# Fitting an antibody to acyl-CoA-binding protein

The surface this antibody covers is made of helices and their connecting loops, where tyrosines and leucines lie among positively charged side chains. It belongs to acyl-CoA-binding protein from the mallard, Anas platyrhynchos. The binder is an Fv, a pair of heavy-chain and light-chain variable domains.

Target sequence: MFQAHLLRGTLTLSFFLHQADFDEAAEEVKKLKTRPTDEELKELYGFYKQATVGDINIECPGMLDLKGKAKWEAWNLKKGISKEDAMNAYISKAKTMVEKYGI

Starting design: VH: EVQLVQSGAEVKKPGSSVKVSCKASGGFFLFYTISWVRQAPGQGLEWMGVIDLIFTDKNYAQKFQGRVTITADESTSTAYMELSSLRSEDTAVYYCARDDDQPEYLVYWGQGTLVTVSS VL: NFMLTQPHSVSESPGKTVTISCTRSSGSISKNYDQWYQQRPGSAPTTVIYENKKRPSGVPDRFSGSIDSSSNSASLTISGLKTEDEADYYCQSLSSDDYDMVFGGGTKLTVL

The two are predicted to dock like this:
Amino acid sequence: MFQAHLLRGTLTLSFFLHQADFDEAAEEVKKLKTRPTDEELKELYGFYKQATVGDINIECPGMLDLKGKAKWEAWNLKKGISKEDAMNAYISKAKTMVEKYGI
Amino acid sequence: EVQLVQSGAEVKKPGSSVKVSCKASGGFFLFYTISWVRQAPGQGLEWMGVIDLIFTDKNYAQKFQGRVTITADESTSTAYMELSSLRSEDTAVYYCARDDDQPEYLVYWGQGTLVTVSS
Amino acid sequence: NFMLTQPHSVSESPGKTVTISCTRSSGSISKNYDQWYQQRPGSAPTTVIYENKKRPSGVPDRFSGSIDSSSNSASLTISGLKTEDEADYYCQSLSSDDYDMVFGGGTKLTVL
């Protein structure tokens, strides 16, 4: 009935609002007045990949590719987090960066 | 899917500079690694330099050190390569190339930008 | 600081198999991942092999890659050659600086 429809509608609406908030957060991070630290960007990268792809599905890069390994490790650390929770974490991290660095 | 679209062909005089753009779509630009590679007529591929946007790292091939500058504008998802003090031997097609935003070695190539240096 | 050496040209008949070598001058071929690019005249390069032996979506399985530690080389093998395979082929590896691309000199494949 309405509660079941509301739960479905809330989940569906929450997904669309999540996607809209996610997209907005991605655009705002591009406009930051000060570039975030490498650690902040790696954390954001990990949540971005977990939100958009899900669990890591590629092998660890070769031993000499230190930056590729760092990206892989940032994503691998998010393994097991649902896409919805990863999206929420991404949005939260991005908003913290906007407060810290300004647009 | 990742696409890299480069600026149009240019004709330059010796001693001048050229700035080639590479606009990326698909994925998230802040996470890209972007290389610049050139190819003189009838010649092979020659790596010029790279920028990694997470680590803010740049490396340039020794041959181009001091003449090449690679930059990026995150707000427009565009990378740039500027080559100064142009000579006739700098006539080439200039490519941007980039890894997927996944940490893989699959490289995507822009369409190329012909730069002709002539008097 | 290494070089990748390829033959300047190779030729073979349609339906046959060709192997293009890529020999690394120093350091072990097995410590890095090698890529192969195909470039047809007037076109940008495209990836046909990455991570030594993986094929991108849309690349036929008659393209295969391998490495050989004893000869310190990578190889691109194209079986069942077709006339559209006529192109330049480049091997590529990363230098010790992680992201510095090192290209082989390129091999012109002619399909006679």
């Amino acid at each position: 009935m309405f509660q079941a429809h509301l739960l479905r509608g809330t989940l569906t609406l929450s997904f669309f609002l999540h996607q809209a908030d996610f997209d907005e957060a991605a655009e705002e991070v591009k406009k930051l007045k000060t570039r975030p630290t490498d650690e902040e960007l790696k954390e954001l990268y990990g949540f971005y990949k977990q939100a958009t792809v899900g669990d890591i599905n590629i092998e660890c890069p070769g031993m000499l590719d230190l930056k590729g390994k760092a990206k892989w490790e940032a994503w691998n650390l998010k393994k097991g987090i649902s896409k919805e929770d990863a999206m929420n974490a991404y949005i939260s991290k991005a908003k913290t960066m906007v407060e810290k660095y300004g647009i | 899917e990742v696409q890299l679209v480069q600026s149009g062909a240019e004709v330059k005089k010796p001693g001048s500079s050229v700035k080639v753009s590479c606009k990326a779509s698909g994925g998230f630009f802040l996470f890209y690694t972007i290389s610049w590679v050139r190819q003189a007529p009838g010649q092979g591929l020659e790596w010029m330099g790279v920028i990694d946007l997470i680590f803010t790292d740049k490396n340039y091939a020794q041959k181009f050190q001091g003449r090449v500058t690679i930059t990026a504008d995150e707000s427009t998802s565009t990378a740039y390569m500027e080559l100064s003090s142009l000579r006739s031997e700098d006539t080439a097609v200039y490519y941007c190339a980039r890894d997927d935003d996944q940490p893989e070695y699959l490289v995507y190539w822009g369409q190329g930008t012909l730069v002709t240096v002539s008097s | 600081n290494f070089m990748l050496t390829q033959p300047h040209s190779v030729s073979e008949s349609p339906g046959k198999t060709v192997t293009i070598s890529c020999t690394r001058s120093s350091g072990s071929i097995s410590k890095n991942y090698d890529q192969w690019y195909q470039q047809r005249p007037g076109s940008a390069p495209t990836t046909v092999i990455y991570e030594n032996k993986k094929r991108p979506s849309g690349v036929p399985d008659r393209f295969s890659g391998s490495i050989d530690s004893s000869s310190n080389s990578a190889s691109l093998t194209i079986s069942g050659l077709k006339t559209e395979d006529e192109a330049d082929y480049y091997c590529q590896s990363l230098s010790s600086d992680d992201y510095d691309m090192v290209f082989g000199g390129g091999t012109k494949l002619t399909v006679l």

Every structure and binding effect here is computed, not measured. Numbering runs sequentially along each chain, without an antibody numbering scheme. Each mutant is made from, and compared with, the working design, meaning the best so far.

1. What is the verdict on heavy-chain I to M at position 54 and Q to I at position 102? Prediction: beneficial. In the CDR-H2 loop, methionine keeps the contacts with target R35, Y45 and K71 and adds L41 and K42. In CDR-H3, glutamine rests only on target I58, whereas isoleucine also reaches Y45, P61, K71 and W72. Both plausibly bury more nonpolar surface, though their effects cannot be separated. Both enter the working design.

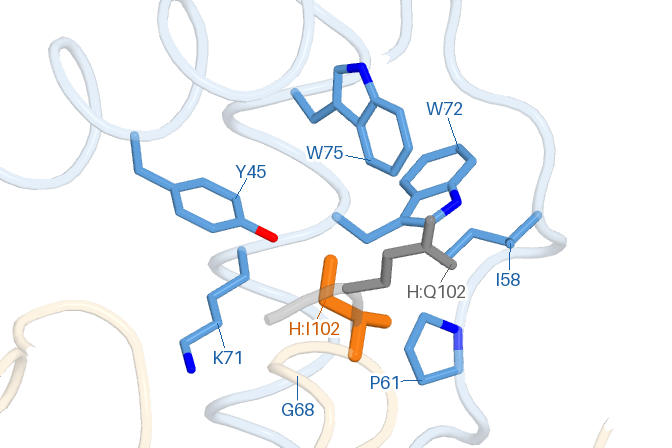
Heavy-chain Q (gray) to I (orange) at position 102, with target Y45, I58, P61, K71 and W72 among the residues in blue. In every panel, a dashed line is a polar contact in that particular model; a bond that most other predictions lack is treated as absent in the text.

2. Is light-chain D to G at position 98 better, worse or equivalent? Prediction: equivalent. Neither residue makes a lasting target contact from this CDR-L3 site, which may explain why losing the charge matters little. The working design stays.

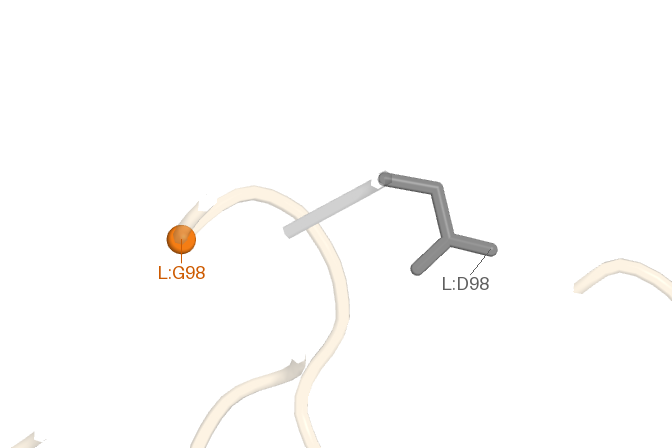
Light-chain D to G at position 98, with the old binder overlaid on the new pose and no target residue near enough to draw.

3. Does the mutant with heavy-chain D to I at position 57, heavy-chain P to R at position 103 and light-chain Y to T at position 99 lose affinity? Prediction: no, it gains slightly. Heavy-chain I57 lies against target K67, replacing a salt bridge with packing. Heavy-chain R103 grazes target I58 where proline grazed D65, and light-chain position 99 has no stable contact either way. Heavy-chain I102 also picks up target G68 and W75. No single mutation can take the credit, and all three carry forward.

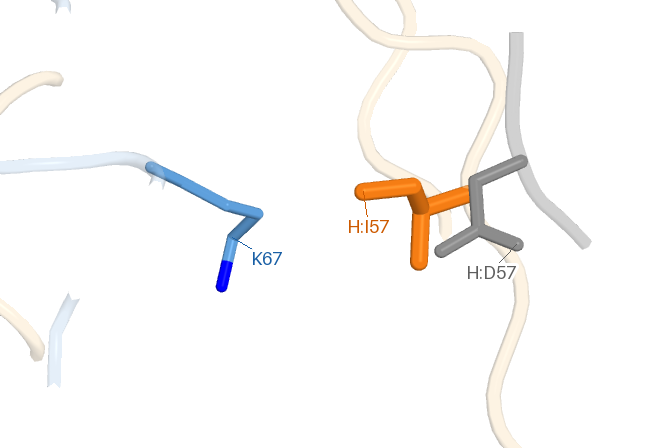
Heavy-chain D to I at position 57, beside target K67.

4. How does heavy-chain I to L at position 102 change binding? Prediction: it erodes binding. Leucine keeps most of isoleucine's partners but loses target Y45 and P61. Backbone hydrogen bonds from heavy-chain F31 and D101 to target K71 also disappear. The two side chains are isomers, so this site seems sensitive to shape as well as greasiness. Isoleucine stays.

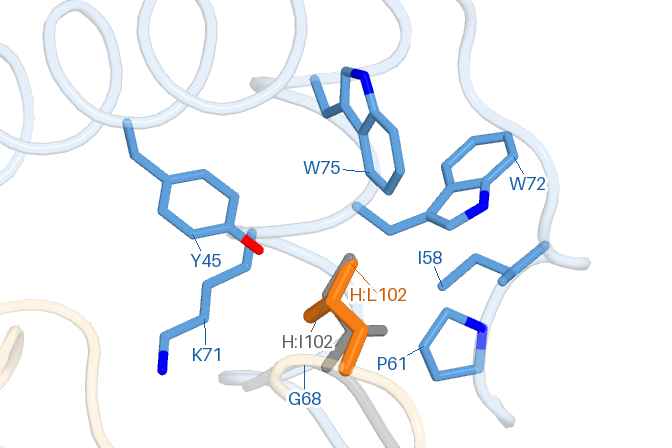
Heavy-chain I to L at position 102, among target Y45, I58, P61, K71, W72 and W75.

5. Does heavy-chain F to A at position 28 help or hurt binding? Prediction: it helps. The CDR-H1 phenylalanine touches target A26, V29, K30 and Y48, while alanine keeps only Y48. In exchange, heavy-chain L30 reaches target V29, and heavy-chain S75 in the framework forms a backbone-to-backbone hydrogen bond with target K30. Removing the ring may let these neighbors settle closer. Alanine joins the working design.

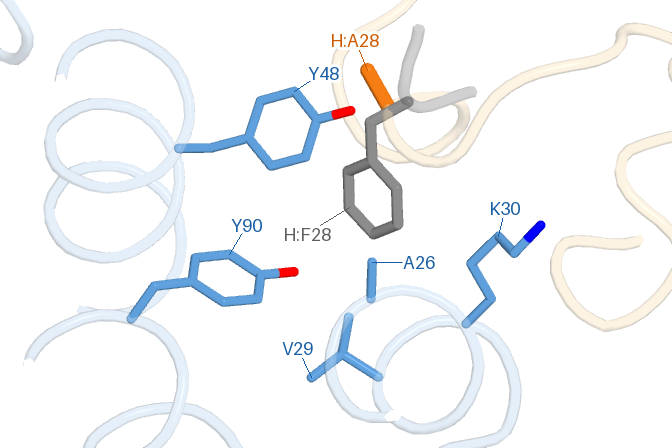
Heavy-chain F to A at position 28, near target A26, V29, K30 and Y48.

6. What is the net effect of heavy-chain L to W at position 30? Prediction: a large loss in binding. Leucine sits against target V29 and K30, but tryptophan meets target P36, and the antibody docks differently. The bulky ring probably cannot fit the original arrangement. Leucine stays.

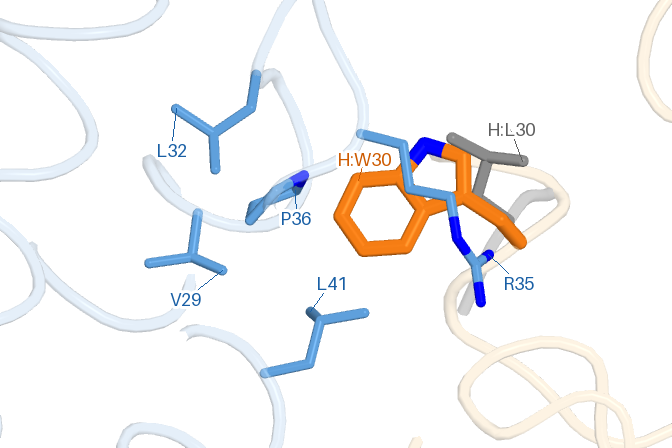
Heavy-chain L to W at position 30, near target V29, R35 and P36, with the old binder overlaid on the new pose.

7. What is the verdict on heavy-chain L to I at position 30, L to P at position 53 and E to P at position 104? Prediction: strongly detrimental. Heavy-chain I30 leaves target V29 and K30 and only brushes L41. Heavy-chain P104 gives up a salt bridge to target K67, and heavy-chain positions 53 and 56 both lose hydrogen bonds to target R35. Proline restricts the backbone and may distort CDR-H2, but this mutant cannot isolate the cause. None is kept.

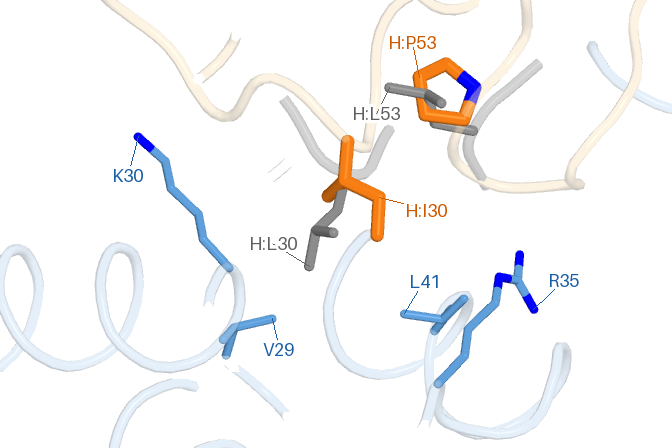
Heavy-chain L to I at position 30 and L to P at position 53, with target V29, K30, R35 and L41.

8. Is the combination of heavy-chain T to R at position 56, heavy-chain E to P at position 104 and light-chain K to D at position 31 better, worse or equivalent? Prediction: equivalent. Arginine trades threonine's hydrogen bond to target R35 for packing against it, despite their shared charge. Proline removes both an attraction to target K67 and a repulsion from target D65. The light-chain mutation loses just a faint touch on target L64. These trades may cancel, and the working design stands.

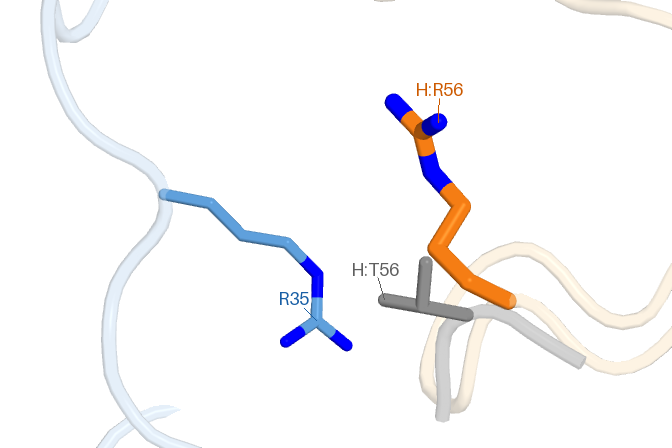
Heavy-chain T to R at position 56, beside target R35.

9. Does the mutant with heavy-chain G to F at position 27 and D to W at position 52 lose affinity? Prediction: yes, affinity falls. Glycine skims target A26 and Y48, while phenylalanine finds no steady partner. Tryptophan leans on target K67, as aspartate does. Meanwhile, heavy-chain L30 loses target V29 and K30, and heavy-chain M54 loses target L41. The added bulk appears to unsettle existing packing, and both mutations are dropped.

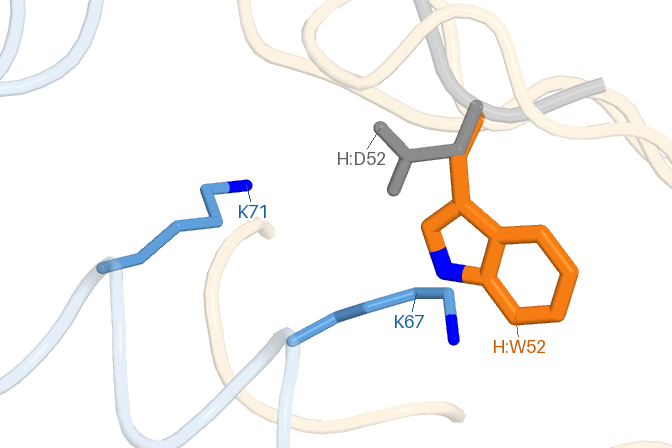
Heavy-chain D to W at position 52, with target K67 and K71.

10. How do heavy-chain L to Y at position 53, T to N at position 56 and I to W at position 102 change binding? Prediction: they erode it severely. Both CDR-H2 positions lose their hydrogen bonds to target R35, and the antibody shifts. Tryptophan lies on target Y45 and Y48, away from isoleucine's site around I58, P61, W72 and W75. It may be too large for that site, though any of the three could contribute. None carries forward.

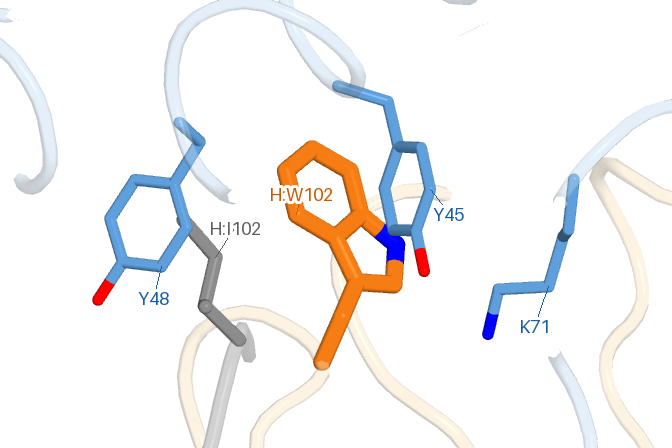
Heavy-chain I to W at position 102, near target Y45, Y48 and K71, with the old binder overlaid on the new pose.

11. Does heavy-chain L to I at position 30, on its own, help or hurt binding? Prediction: it is essentially neutral. Isoleucine covers target V29 and K30 as leucine does, with some contacts exchanged elsewhere. A similarly sized aliphatic side chain seems sufficient, so this mutation alone does not account for mutant 7. The working design keeps leucine.

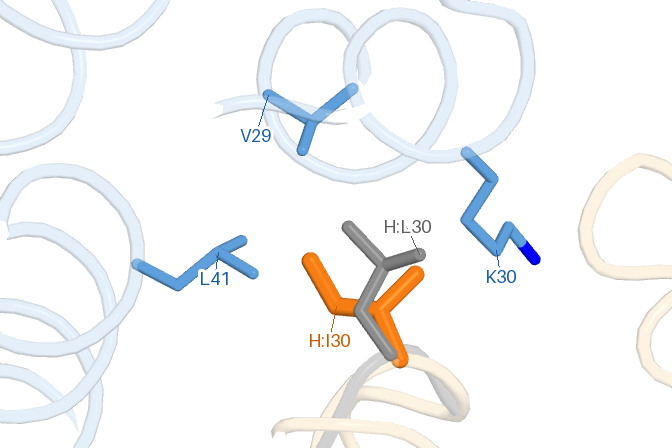
Heavy-chain L to I at position 30, with target V29, K30 and L41.

12. What is the net effect of heavy-chain E to P at position 104 with light-chain D to S at position 97? Prediction: a net loss in binding. Proline again gives up the salt bridge to target K67, and heavy-chain M54, I57 and S75 lose contacts with target L41, K67 and K30, respectively. Light-chain position 97 has no persistent target contact before or after, so the contacts leave its role unexplained. Neither mutation is kept.

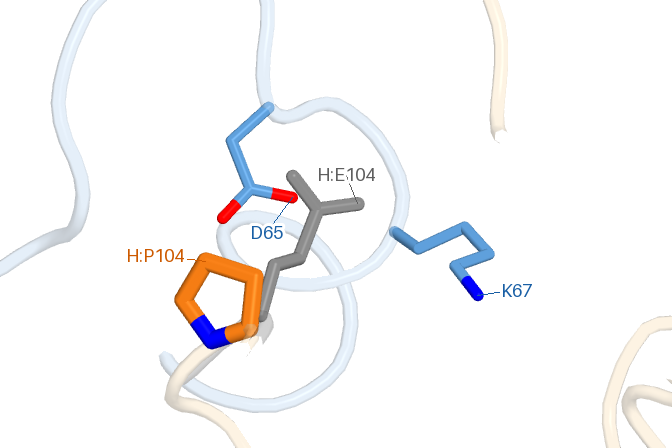
Heavy-chain E to P at position 104, with target D65 and K67.

13. What is the verdict on heavy-chain M to N at position 54? Prediction: strongly detrimental. Methionine nestles among target L41, K42, Y45 and K71. With asparagine, the antibody cannot be placed reliably, so there are no new contacts to interpret. A short polar amide is probably a poor match for a site lined by leucine, tyrosine and the hydrocarbon stems of lysines. Methionine stays.

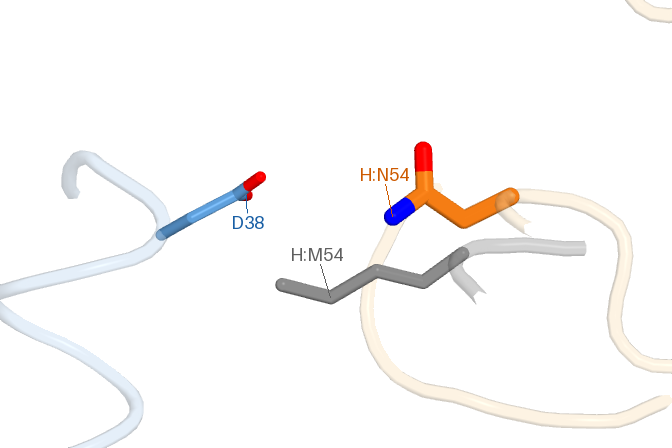
Heavy-chain M to N at position 54, with target D38 and the old binder overlaid on the new pose.

14. Is heavy-chain E to P at position 104, alone, better, worse or equivalent? Prediction: equivalent. Glutamate pairs with target K67 but also presses against the like-charged target D65, which proline only grazes. Losing attraction and repulsion together may balance out. This suggests that mutant 12 suffers from its light-chain mutation and mutant 7 from heavy-chain P53, or that each suffers from the combination. The working design is unchanged.

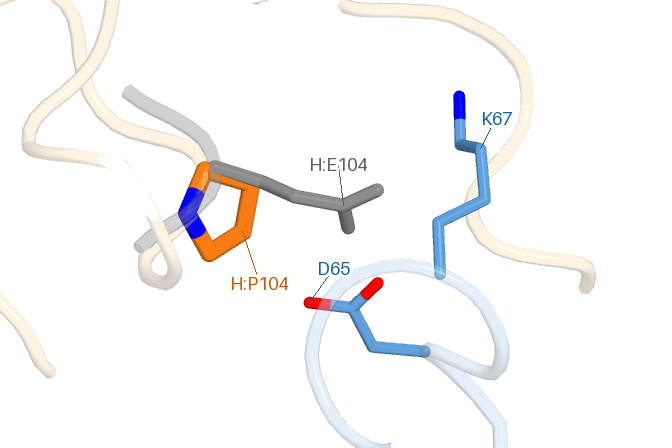
Heavy-chain E to P at position 104, beside target D65 and K67.

15. Does the mutant with heavy-chain F to L at position 31 lose affinity? Prediction: yes, a great deal. Leucine keeps target Y45 and Y48 but loses L44 and the backbone hydrogen bond to K71. Neighboring heavy-chain L30 also comes off target V29 and K30. The broad aromatic ring likely seats this stretch of CDR-H1, and phenylalanine stays.

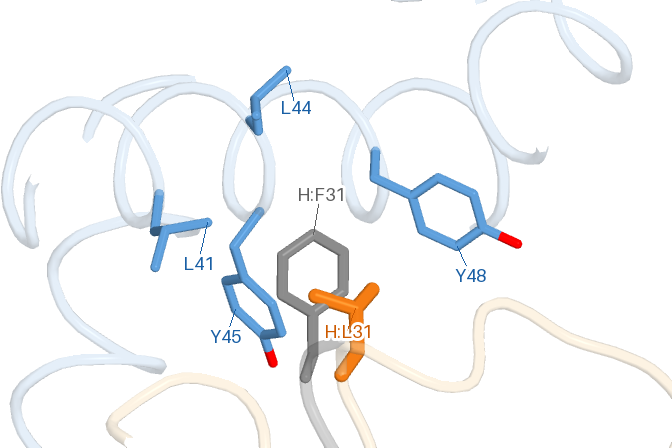
Heavy-chain F to L at position 31, among target L41, L44, Y45 and Y48.

16. How do heavy-chain G to Y at position 26, heavy-chain T to E at position 56 and light-chain S to F at position 96 change binding? Prediction: they erode it. Glutamate turns a hydrogen bond with target R35 into a salt bridge. Tyrosine loses glycine's faint contact with target K30, while phenylalanine, like serine, merely brushes target L64. Heavy-chain I57 and S75 let go of target K67 and K30. These losses may outweigh the new charge pair, but the mutation responsible is unclear. All three are dropped.

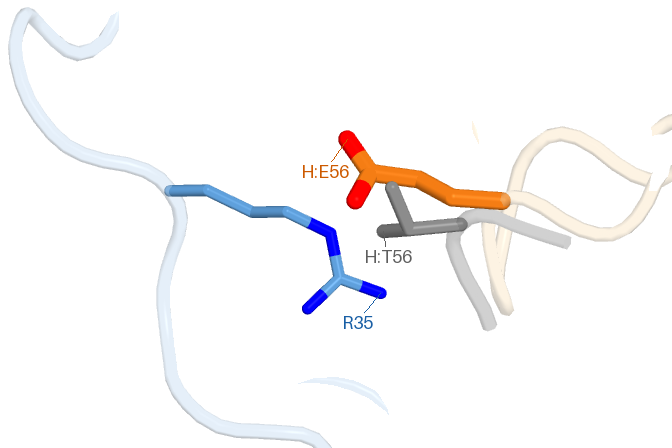
Heavy-chain T to E at position 56, beside target R35.

The best design overall is mutant 5, which includes the mutations of mutants 1 and 3. It is predicted to bind far better than the start, with a confidently modelled interface.

Final design: VH: EVQLVQSGAEVKKPGSSVKVSCKASGGAFLFYTISWVRQAPGQGLEWMGVIDLMFTIKNYAQKFQGRVTITADESTSTAYMELSSLRSEDTAVYYCARDDDIREYLVYWGQGTLVTVSS VL: NFMLTQPHSVSESPGKTVTISCTRSSGSISKNYDQWYQQRPGSAPTTVIYENKKRPSGVPDRFSGSIDSSSNSASLTISGLKTEDEADYYCQSLSSDDTDMVFGGGTKLTVL

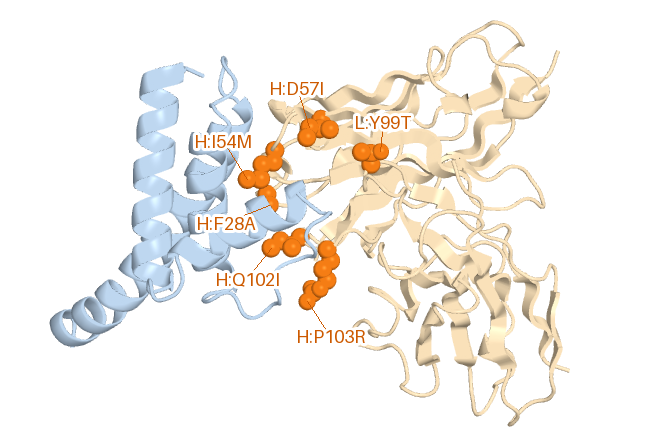
The final complex, with the target pale blue, the binder pale orange and side chains that differ from the start as orange spheres.

For this target, the predictions favor well-fitted nonpolar side chains at three heavy-chain positions: an aromatic F31 against target L44, Y45 and Y48, a flexible M54 reaching target L41 and K42, and a branched I102 among target I58, P61, W72 and W75. Nearby, they favor a small alanine at heavy-chain position 28 and leucine or isoleucine at 30. Polar contacts surround this core, including hydrogen bonds from heavy-chain L53 and T56 to target R35. Heavy-chain E74 and D101 form salt bridges with target R35 and K49, though no mutant tests them. The light chain contributes little direct contact.

The predictions argue against leucine at heavy-chain 31 or 102, asparagine at 54 and tryptophan at 30. Less certainly, because the evidence comes from combined mutations, they discourage proline or tyrosine at heavy-chain 53 and large aromatics at 26, 27, 52 or 102.